A phenylalanine on a helix, just beyond the end of a β-strand, was the landmark of this site on the methyltransferase domain protein from Thomasclavelia. The binder was a 75-residue miniprotein. All structures and binding changes described here were predicted by computation, and none was observed in an experiment.

Target sequence, possibly a single domain of the protein: MLFIEYTYNQFCPNAKILDIGCGDGTIWLNNQNKISNNISITLADISLKMLEECQNNTQHLPQIKTIEEADCYYLPYLDKSFDVVIANHVFMYFDDLPKALQEINRILKDDGIL

Starting binder: DVDLYAGIIDKSEGRILLIIEFRSEKEDRPKYLIIEVYDKEIARKILNAFKELAKENGLNLKISEEAKKFFEKFQ

Structure prediction before any mutation:
Amino acid sequence: MLFIEYTYNQFCPNAKILDIGCGDGTIWLNNQNKISNNISITLADISLKMLEECQNNTQHLPQIKTIEEADCYYLPYLDKSFDVVIANHVFMYFDDLPKALQEINRILKDDGIL
Amino acid sequence: DVDLYAGIIDKSEGRILLIIEFRSEKEDRPKYLIIEVYDKEIARKILNAFKELAKENGLNLKISEEAKKFFEKFQ
């Protein structure tokens, strides 16, 4: 809820946003009036059951471009694919926090130089 | 340069919001990592892990005074 308010009012227009661990997508549904028309949102979770509910809850929102399974330790995204990554409730379960953060850093910045 | 801003919001539910802002001379717009957790110890572990990652990549990590104050009380 609070991170939605920060995304809309604090960040650049036309942002590409990834929500890792999106769950059933209720946070986006409950805040749909606050979602800028100009942003593109990818919803990702490792639980296919949650993603099924997420599709049902968010399929009417035009800003939701993709809903897919993804593992935070091995994200299927290119370097510098996103402007904002939202990681809600997923870090408490990480066995290898540095590895997860390294993947998130990769998809946020142009890291191909390493 | 990496500027860390930690917007710490202590609601009745105990939610903690960490916002990490990435700024680079090579990039035309800032990038953000936004993390919501319910445990101050987890938040501290995340911040420390990112400090180490920033150091390994030669990045300057700047921590806001609000975030420094929050974690000092954490002990």
């Amino acid at each position: 809820m609070l991170f939605i308010e920060y995304t809309y009012n604090q960040f650049c227009p036309n942002a590409k946003i990834l929500d890792i661990g999106c769950g059933d997508g209720t946070i986006w549904l409950n805040n749909q009036n606050k979602i800028s028309n100009n942003i593109s949102i990818t919803l990702a979770d490792i639980s296919l059951k949650m993603l099924e509910e997420c599709q049902n809850n968010t399929q009417h929102l035009p800003q939701i471009k993709t809903i897919e399974e993804a593992d935070c330790y091995y994200l299927p995204y290119l370097d510098k694919s996103f402007d904002v990554v939202i990681a809600n409730h997923v870090f408490m379960y990480f066995d290898d926090l540095p590895k997860a953060l390294q993947e998130i850093n990769r998809i946020l910045k142009d890291d191909g130089i390493l | 340069d990496v500027d860390l801003y930690a917007g710490i919001i202590d609601k009745s539910e105990g939610r903690i919001l960490l916002i990490i802002e990435f700024r680079s001379e090579k990039e035309d717009r800032p990038k953000y990592l936004i993390i919501e957790v319910y445990d101050k110890e987890i938040a501290r572990k995340i911040l420390n892990a990112f400090k180490e990652l920033a150091k390994e990549n030669g990045l300057n990590l700047k921590i806001s005074e609000e975030a420094k104050k929050f974690f000092e009380k954490f002990q």

That phenylalanine, the target's Phe91, met the binder's Ile35 and Ile46. The binder's third strand paired with the target's backbone along Asp83 to His89. Its first helix lay against the target's Met92, Leu97 and Leu101, while its first two strands reached the target's N-terminal helix. This design served as the first reference.

## Candidate 1: Y38H/I46M

The paired edits Y38H/I46M ranked lower than the reference. The binder's loop residue Tyr38 had made no lasting contact, whereas Ile46, in the first helix, had rested on the target's Phe91 and Leu97. The candidate could not be placed reliably on the target. A flexible methionine may have fitted that patch less well, but the effects of the two edits could not be separated.

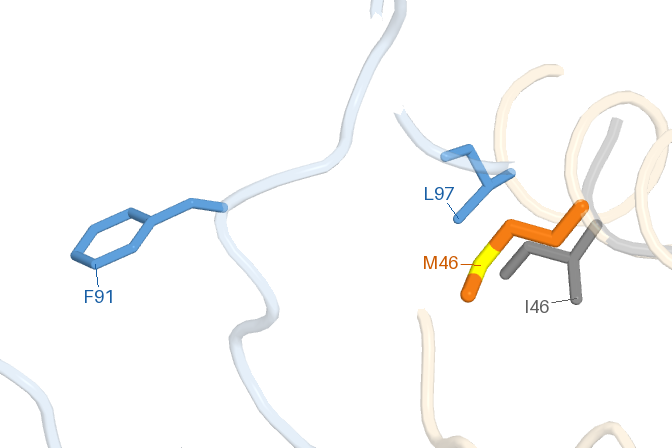
I46M beside the target's Phe91 and Leu97, with the old side chain gray, the new one orange and target residues blue. Throughout, dashed lines are the polar contacts of just the one model drawn; a bond that most other predictions lack is treated as absent in the text.

## Candidate 2: I34L

I34L left predicted affinity about the same and was not kept. In the binder's third strand, leucine preserved the backbone hydrogen bonds to the target's Val85 and Ala87 and the packing against Phe11 and Val84. It also reached the target's Phe3 and Ile86, so touching more residues did not in itself improve a design.

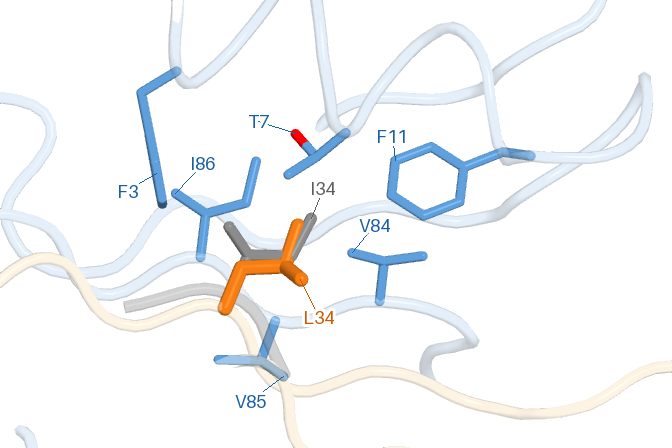
I34L among the target's Phe3, Phe11, Val84 and Ile86.

## Candidate 3: L33F

With L33F, the modelled interaction got weaker. The binder's Leu33, also in the pairing strand, had nestled against the target's Val85 and Ile104. No dependable arrangement emerged for phenylalanine, perhaps because its rigid ring did not suit a space that fitted leucine.

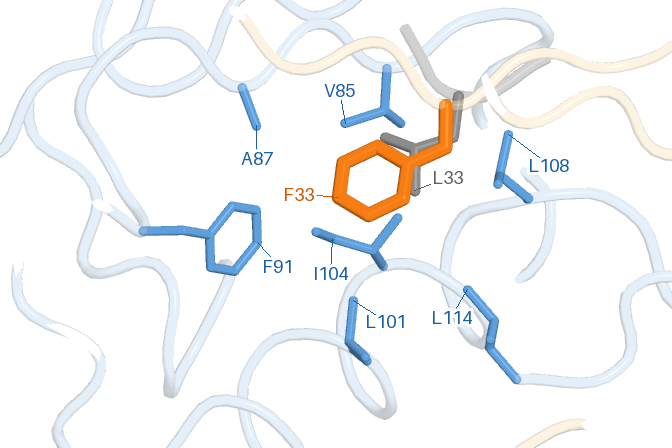
L33F near the target's Val85, Ile104 and Leu108.

## Candidate 4: R29Y

R29Y was predicted to boost binding and became the reference. The binder's loop residue Arg29 had touched the target's Cys12, hydrogen-bonded to the Pro13 backbone and formed a salt bridge with Asp83. Tyrosine gave up the polar links and lay against both Cys12 and Pro13. Aromatic rings often stack well on proline, which may explain the gain. The binder's Tyr32 and Glu36 also made new contacts with the target's Gln10 and His89, respectively.

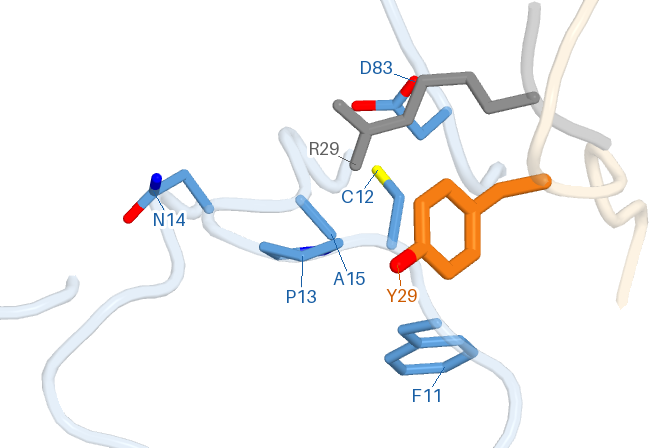
R29Y beside the target's Cys12, Pro13 and Asp83.

## Candidate 5: I42Y

I42Y ranked about level with the reference and was set aside. In the binder's first helix, tyrosine kept the contact with the target's Met92, leaned on Phe91 and hydrogen-bonded to its backbone. The binder's Leu17 meanwhile lost the target's Phe3, possibly offsetting those gains.

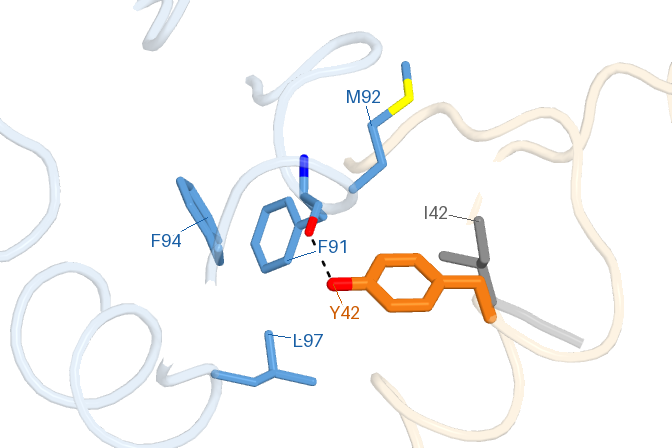
I42Y next to the target's Phe91 and Met92.

## Candidate 6: K11R

Predicted affinity held steady with K11R, so lysine stayed. In the current reference, Lys11 of the binder's first strand had no consistent partner. Arginine reached the target's Leu2, but that nonpolar side chain offered nothing to complement its charge.

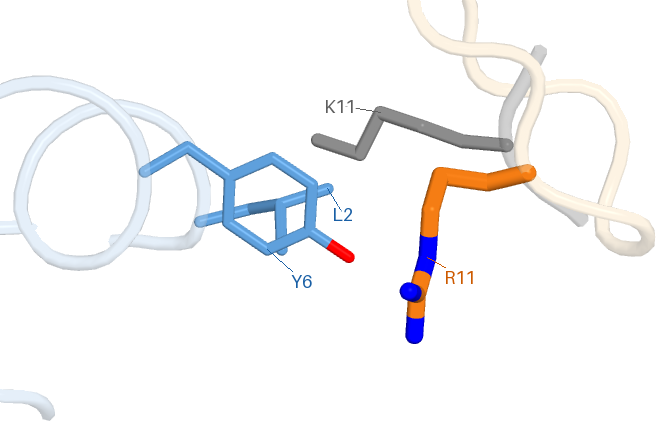
K11R near the target's Leu2 and Tyr6.

## Candidate 7: I34L

I34L, now in the Tyr29 background, again made little difference to the ranking and was dropped. Leucine retained the strand pairing and the contacts with the target's Thr7, Phe11, Val84 and Ile86, though not Phe3. The two isomers seemed to fill this hydrophobic space about equally well.

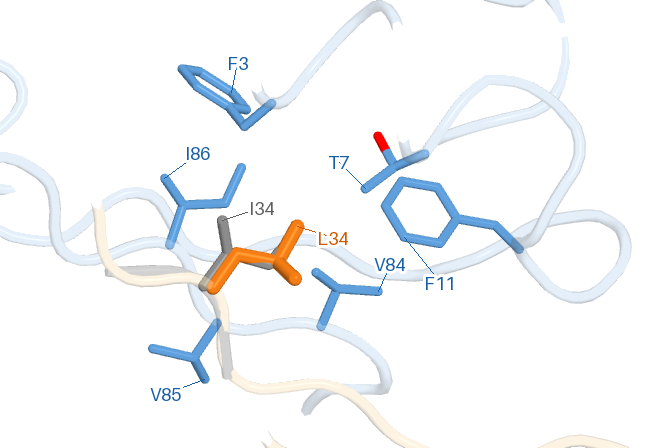
I34L among the target's Phe3, Thr7, Phe11 and Ile86.

## Candidate 8: K11L/I42L

Predicted affinity rose with K11L/I42L, and both edits were carried forward. The binder's Leu11 met the target's Leu2, while its Leu42 covered the target's Phe91 as well as Met92. The binder's Glu36 also gained a backbone hydrogen bond with the target's Ala87. Matching nonpolar surfaces plausibly helped, though neither edit could be credited alone. Arg11 and Tyr42 had reached the same partners without benefit, so contact alone was not the explanation.

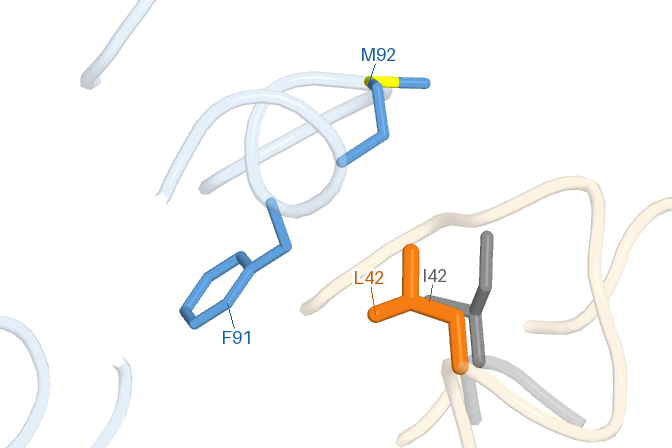
I42L against the target's Phe91 and Met92.

## Candidate 9: S24D

S24D left the modelled interaction essentially unchanged and was not adopted. Ser24, in the binder's second strand, had hydrogen-bonded to the target's Asp111. Aspartate lost that bond and put a negative charge near the target's Asp110. These changes looked unfavorable, and the contacts did not explain why they were tolerated.

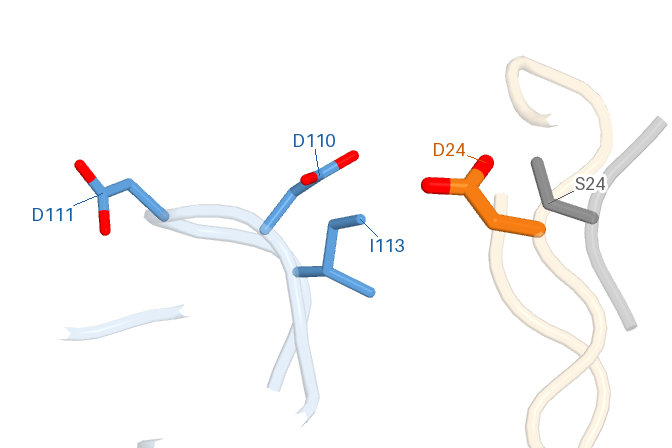
S24D near the target's Asp110 and Asp111.

## Candidate 10: I46E

I46E ranked far lower. The binder's Ile46 had covered the target's Phe91 and Leu97, and with glutamate the complex had no trustworthy geometry. Burying a carboxylate against nonpolar side chains strips away its water without supplying a partner, a likely cause of the large loss.

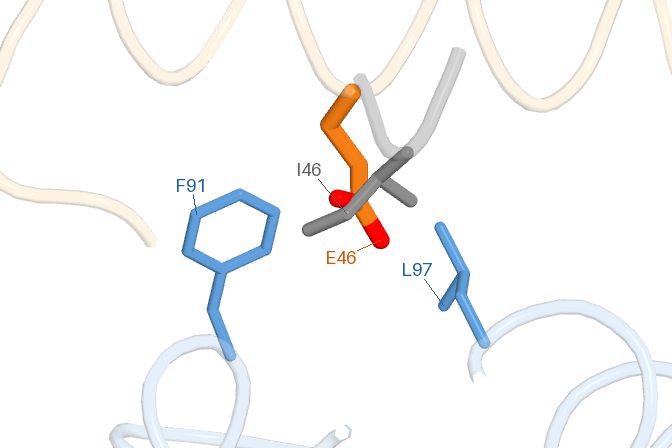
I46E facing the target's Phe91 and Leu97.

## Candidate 11: F22M

The ranking scarcely moved with F22M, and the reference stood. Phe22, in the binder's second strand, had touched the target's Leu108, Gly112 and Ile113. Methionine still reached Leu108 and Ile113, suggesting that a sizeable nonpolar side chain sufficed without a ring.

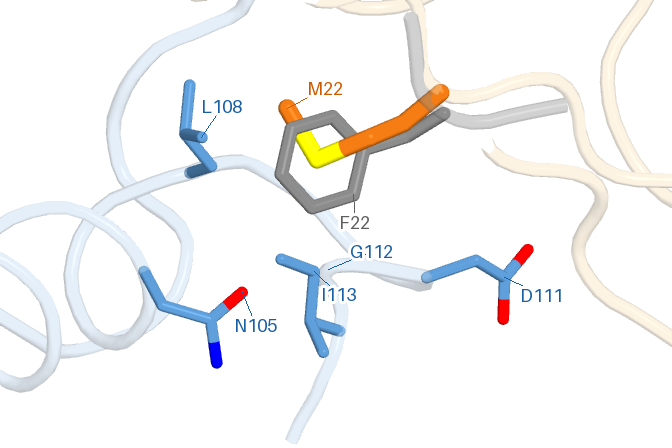
F22M beside the target's Leu108, Gly112 and Ile113.

## Candidate 12: A49I

A49I was predicted to diminish binding. Ala49, in the binder's first helix, had only grazed the target's Leu97 and Leu101, whereas isoleucine pressed on both and on Pro98. Its neighbors changed partners, however: the binder's Ile46 left Leu97 for Leu101, and its Leu53 left Leu101 for the target's Leu114. The extra bulk probably disturbed the seating of the helix.

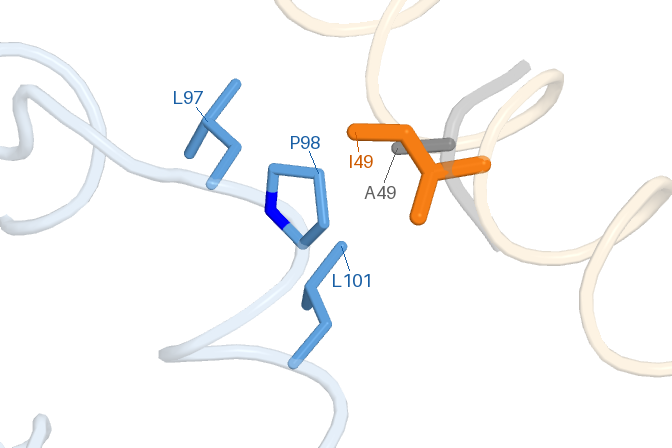
A49I against the target's Leu97, Pro98 and Leu101.

## Candidate 13: F50P

Predicted affinity fell sharply with F50P. The binder's Phe50 had rested against the target's Leu101 and Ile113, but proline merely brushed Leu101, and the binder's Leu53 lost that residue too. Proline lacks the amide hydrogen needed within a helix, so it probably distorted the backbone as well as removing a broad contact.

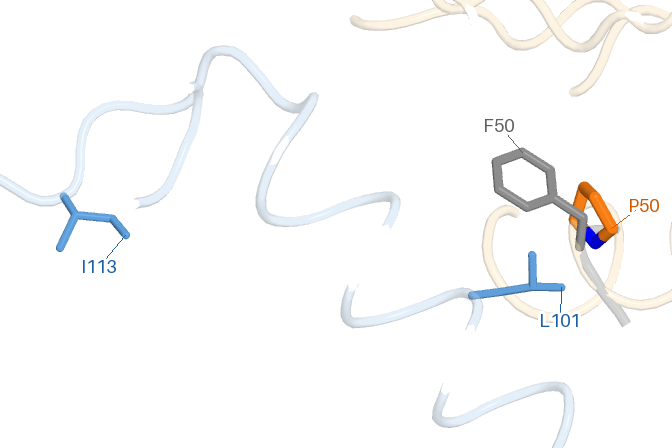
F50P near the target's Leu101 and Ile113.

## Candidate 14: L33R/Y38V

The modelled interaction became much weaker with L33R/Y38V. The binder's Leu33 had contacted the target's Val85 and Ile104, and its Tyr38 by now lay against the target's His89. No reliable placement was found for the candidate. A charge in the hydrophobic center was a plausible cause, although losing the tyrosine ring may have contributed.

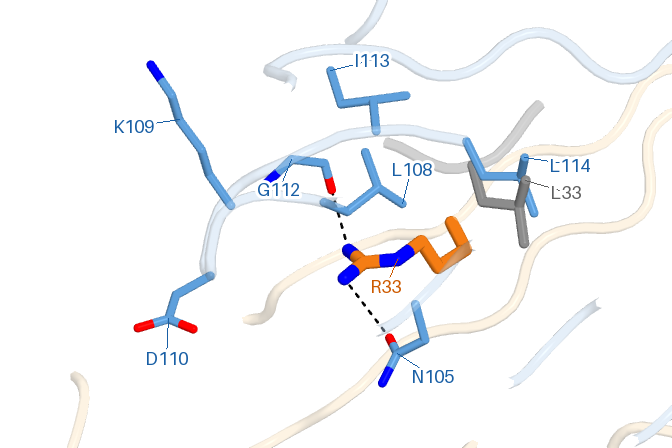
L33R with the target's Asn105, Leu108 and Asp110.

## Candidate 15: Y29M/L53A

Y29M/L53A ranked much lower than the reference. In the binder's loop, methionine kept the target's Cys12 but lost Pro13. In its helix, Leu53 had spanned the target's Leu101, Gln102 and Ile113, whereas alanine only skimmed Leu114. Both edits removed packing, and either could have driven the decline.

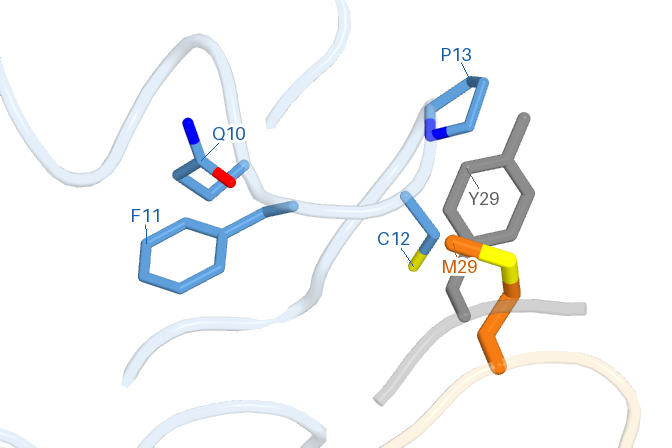
Y29M beside the target's Cys12 and Pro13.

## Candidate 16: E27R

E27R strengthened the modelled interaction and joined the reference. The binder's loop residue Glu27 had sat close to the target's Asp110 and Asp111, like charge against like. Arginine lay along Asp110 and formed a salt bridge with it, so turning repulsion into attraction was the likely benefit. Nearby, the binder's Lys31 exchanged its salt bridge with the target's Asp83 for packing and a hydrogen bond at Leu108.

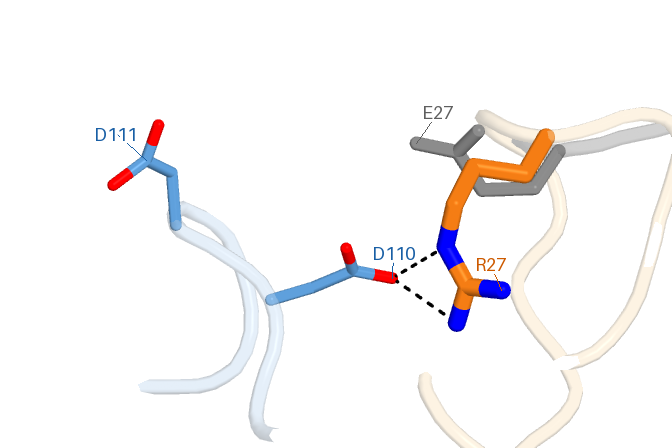
E27R next to the target's Asp110 and Asp111.

## Candidate 17: K26R/I34L

K26R/I34L brought no clear change in predicted affinity, and neither edit was kept. The binder's Lys26 had lacked a stable contact, while arginine at this loop position formed salt bridges with the target's Asp110 and Asp111. The binder's Leu34 maintained strand pairing and traded the target's Phe11 for Ile86. With the binder's Arg27 already present, further bridges may have added little.

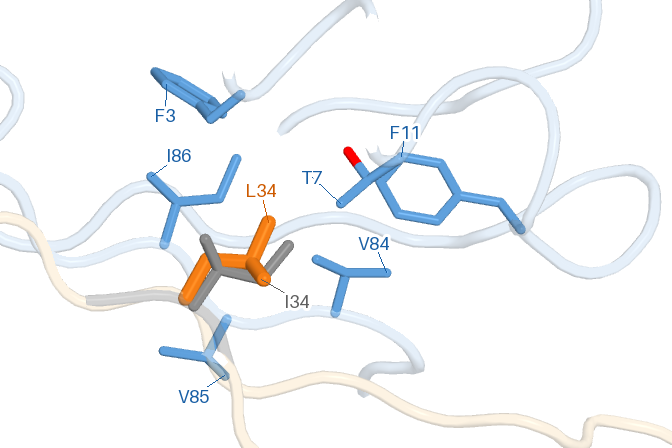
I34L among the target's Phe3, Thr7, Phe11 and Ile86.

## Candidate 18: I46F/A49V

I46F/A49V was predicted to diminish binding greatly. The binder's Phe46 still met the target's Phe91 and Leu97, and its Val49 pressed on Leu97, Pro98 and Leu101. Yet the binder's Glu36 lost its backbone pairing and packing with the target's His89. Larger helix residues may together have pried the end of the strand away.

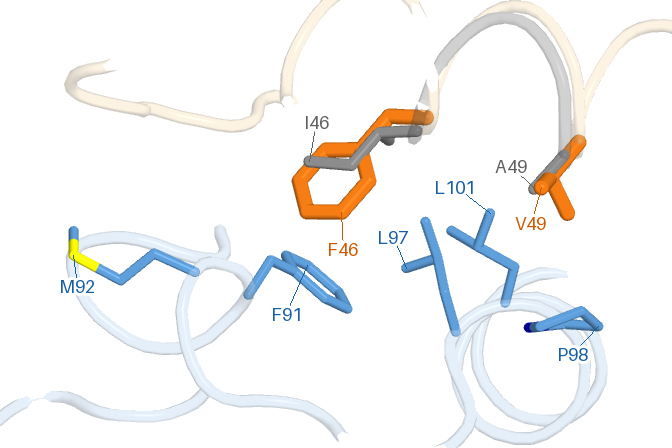
I46F/A49V facing the target's Phe91, Leu97, Pro98 and Leu101.

## Candidate 19: K26R

On its own, K26R ranked lower. The binder's Arg26 formed a salt bridge with the target's Asp111 that lysine had not made, but its Arg27 lost the bridge to the target's Asp110. That bridge had survived in candidate 17, which suggested that the cost came from displacing Arg27 rather than from arginine at position 26 as such.

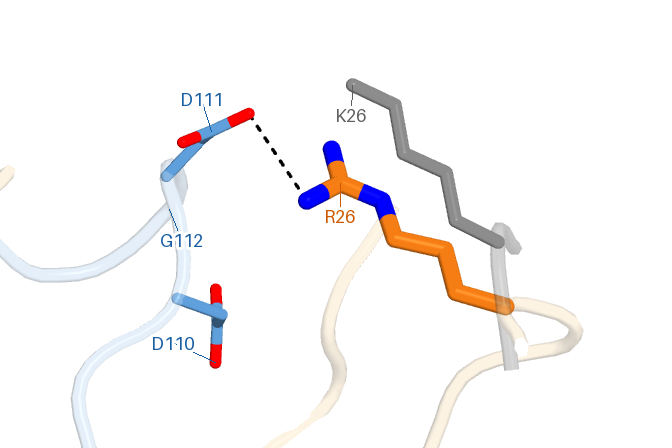
K26R near the target's Asp110 and Asp111.

## What the predictions favored

The best design was candidate 16, which carried K11L/E27R/R29Y/I42L and ranked far higher than the start, with a confidently predicted interface.

Final binder: DVDLYAGIIDLSEGRILLIIEFRSEKRDYPKYLIIEVYDKELARKILNAFKELAKENGLNLKISEEAKKFFEKFQ

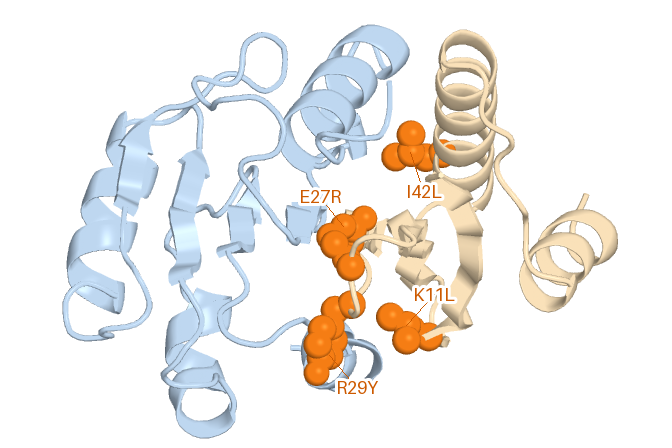
The final complex, with the target pale blue, the binder pale orange and side chains that differ from the start as orange spheres.

The predictions favored a binder whose strand, from Tyr32 to Glu36, paired with the target's backbone and was flanked by closely fitted nonpolar side chains. Binder position 33 preferred leucine to phenylalanine, while 34 accepted isoleucine or leucine and 22 accepted phenylalanine or methionine. Along the binder's helix, Ile46, Phe50 and Leu53 covered the target's Phe91, Leu97 and Leu101, with a small alanine at 49. Leucines at binder positions 11 and 42 were favored as a pair.

At the rim, the predictions rewarded a tyrosine at binder position 29 against the target's Cys12 and Pro13, and an arginine at 27 facing the target's Asp110. They argued against charge in the hydrophobic patch, proline in the helix, added bulk around binder position 49, and new contacts that displaced existing ones.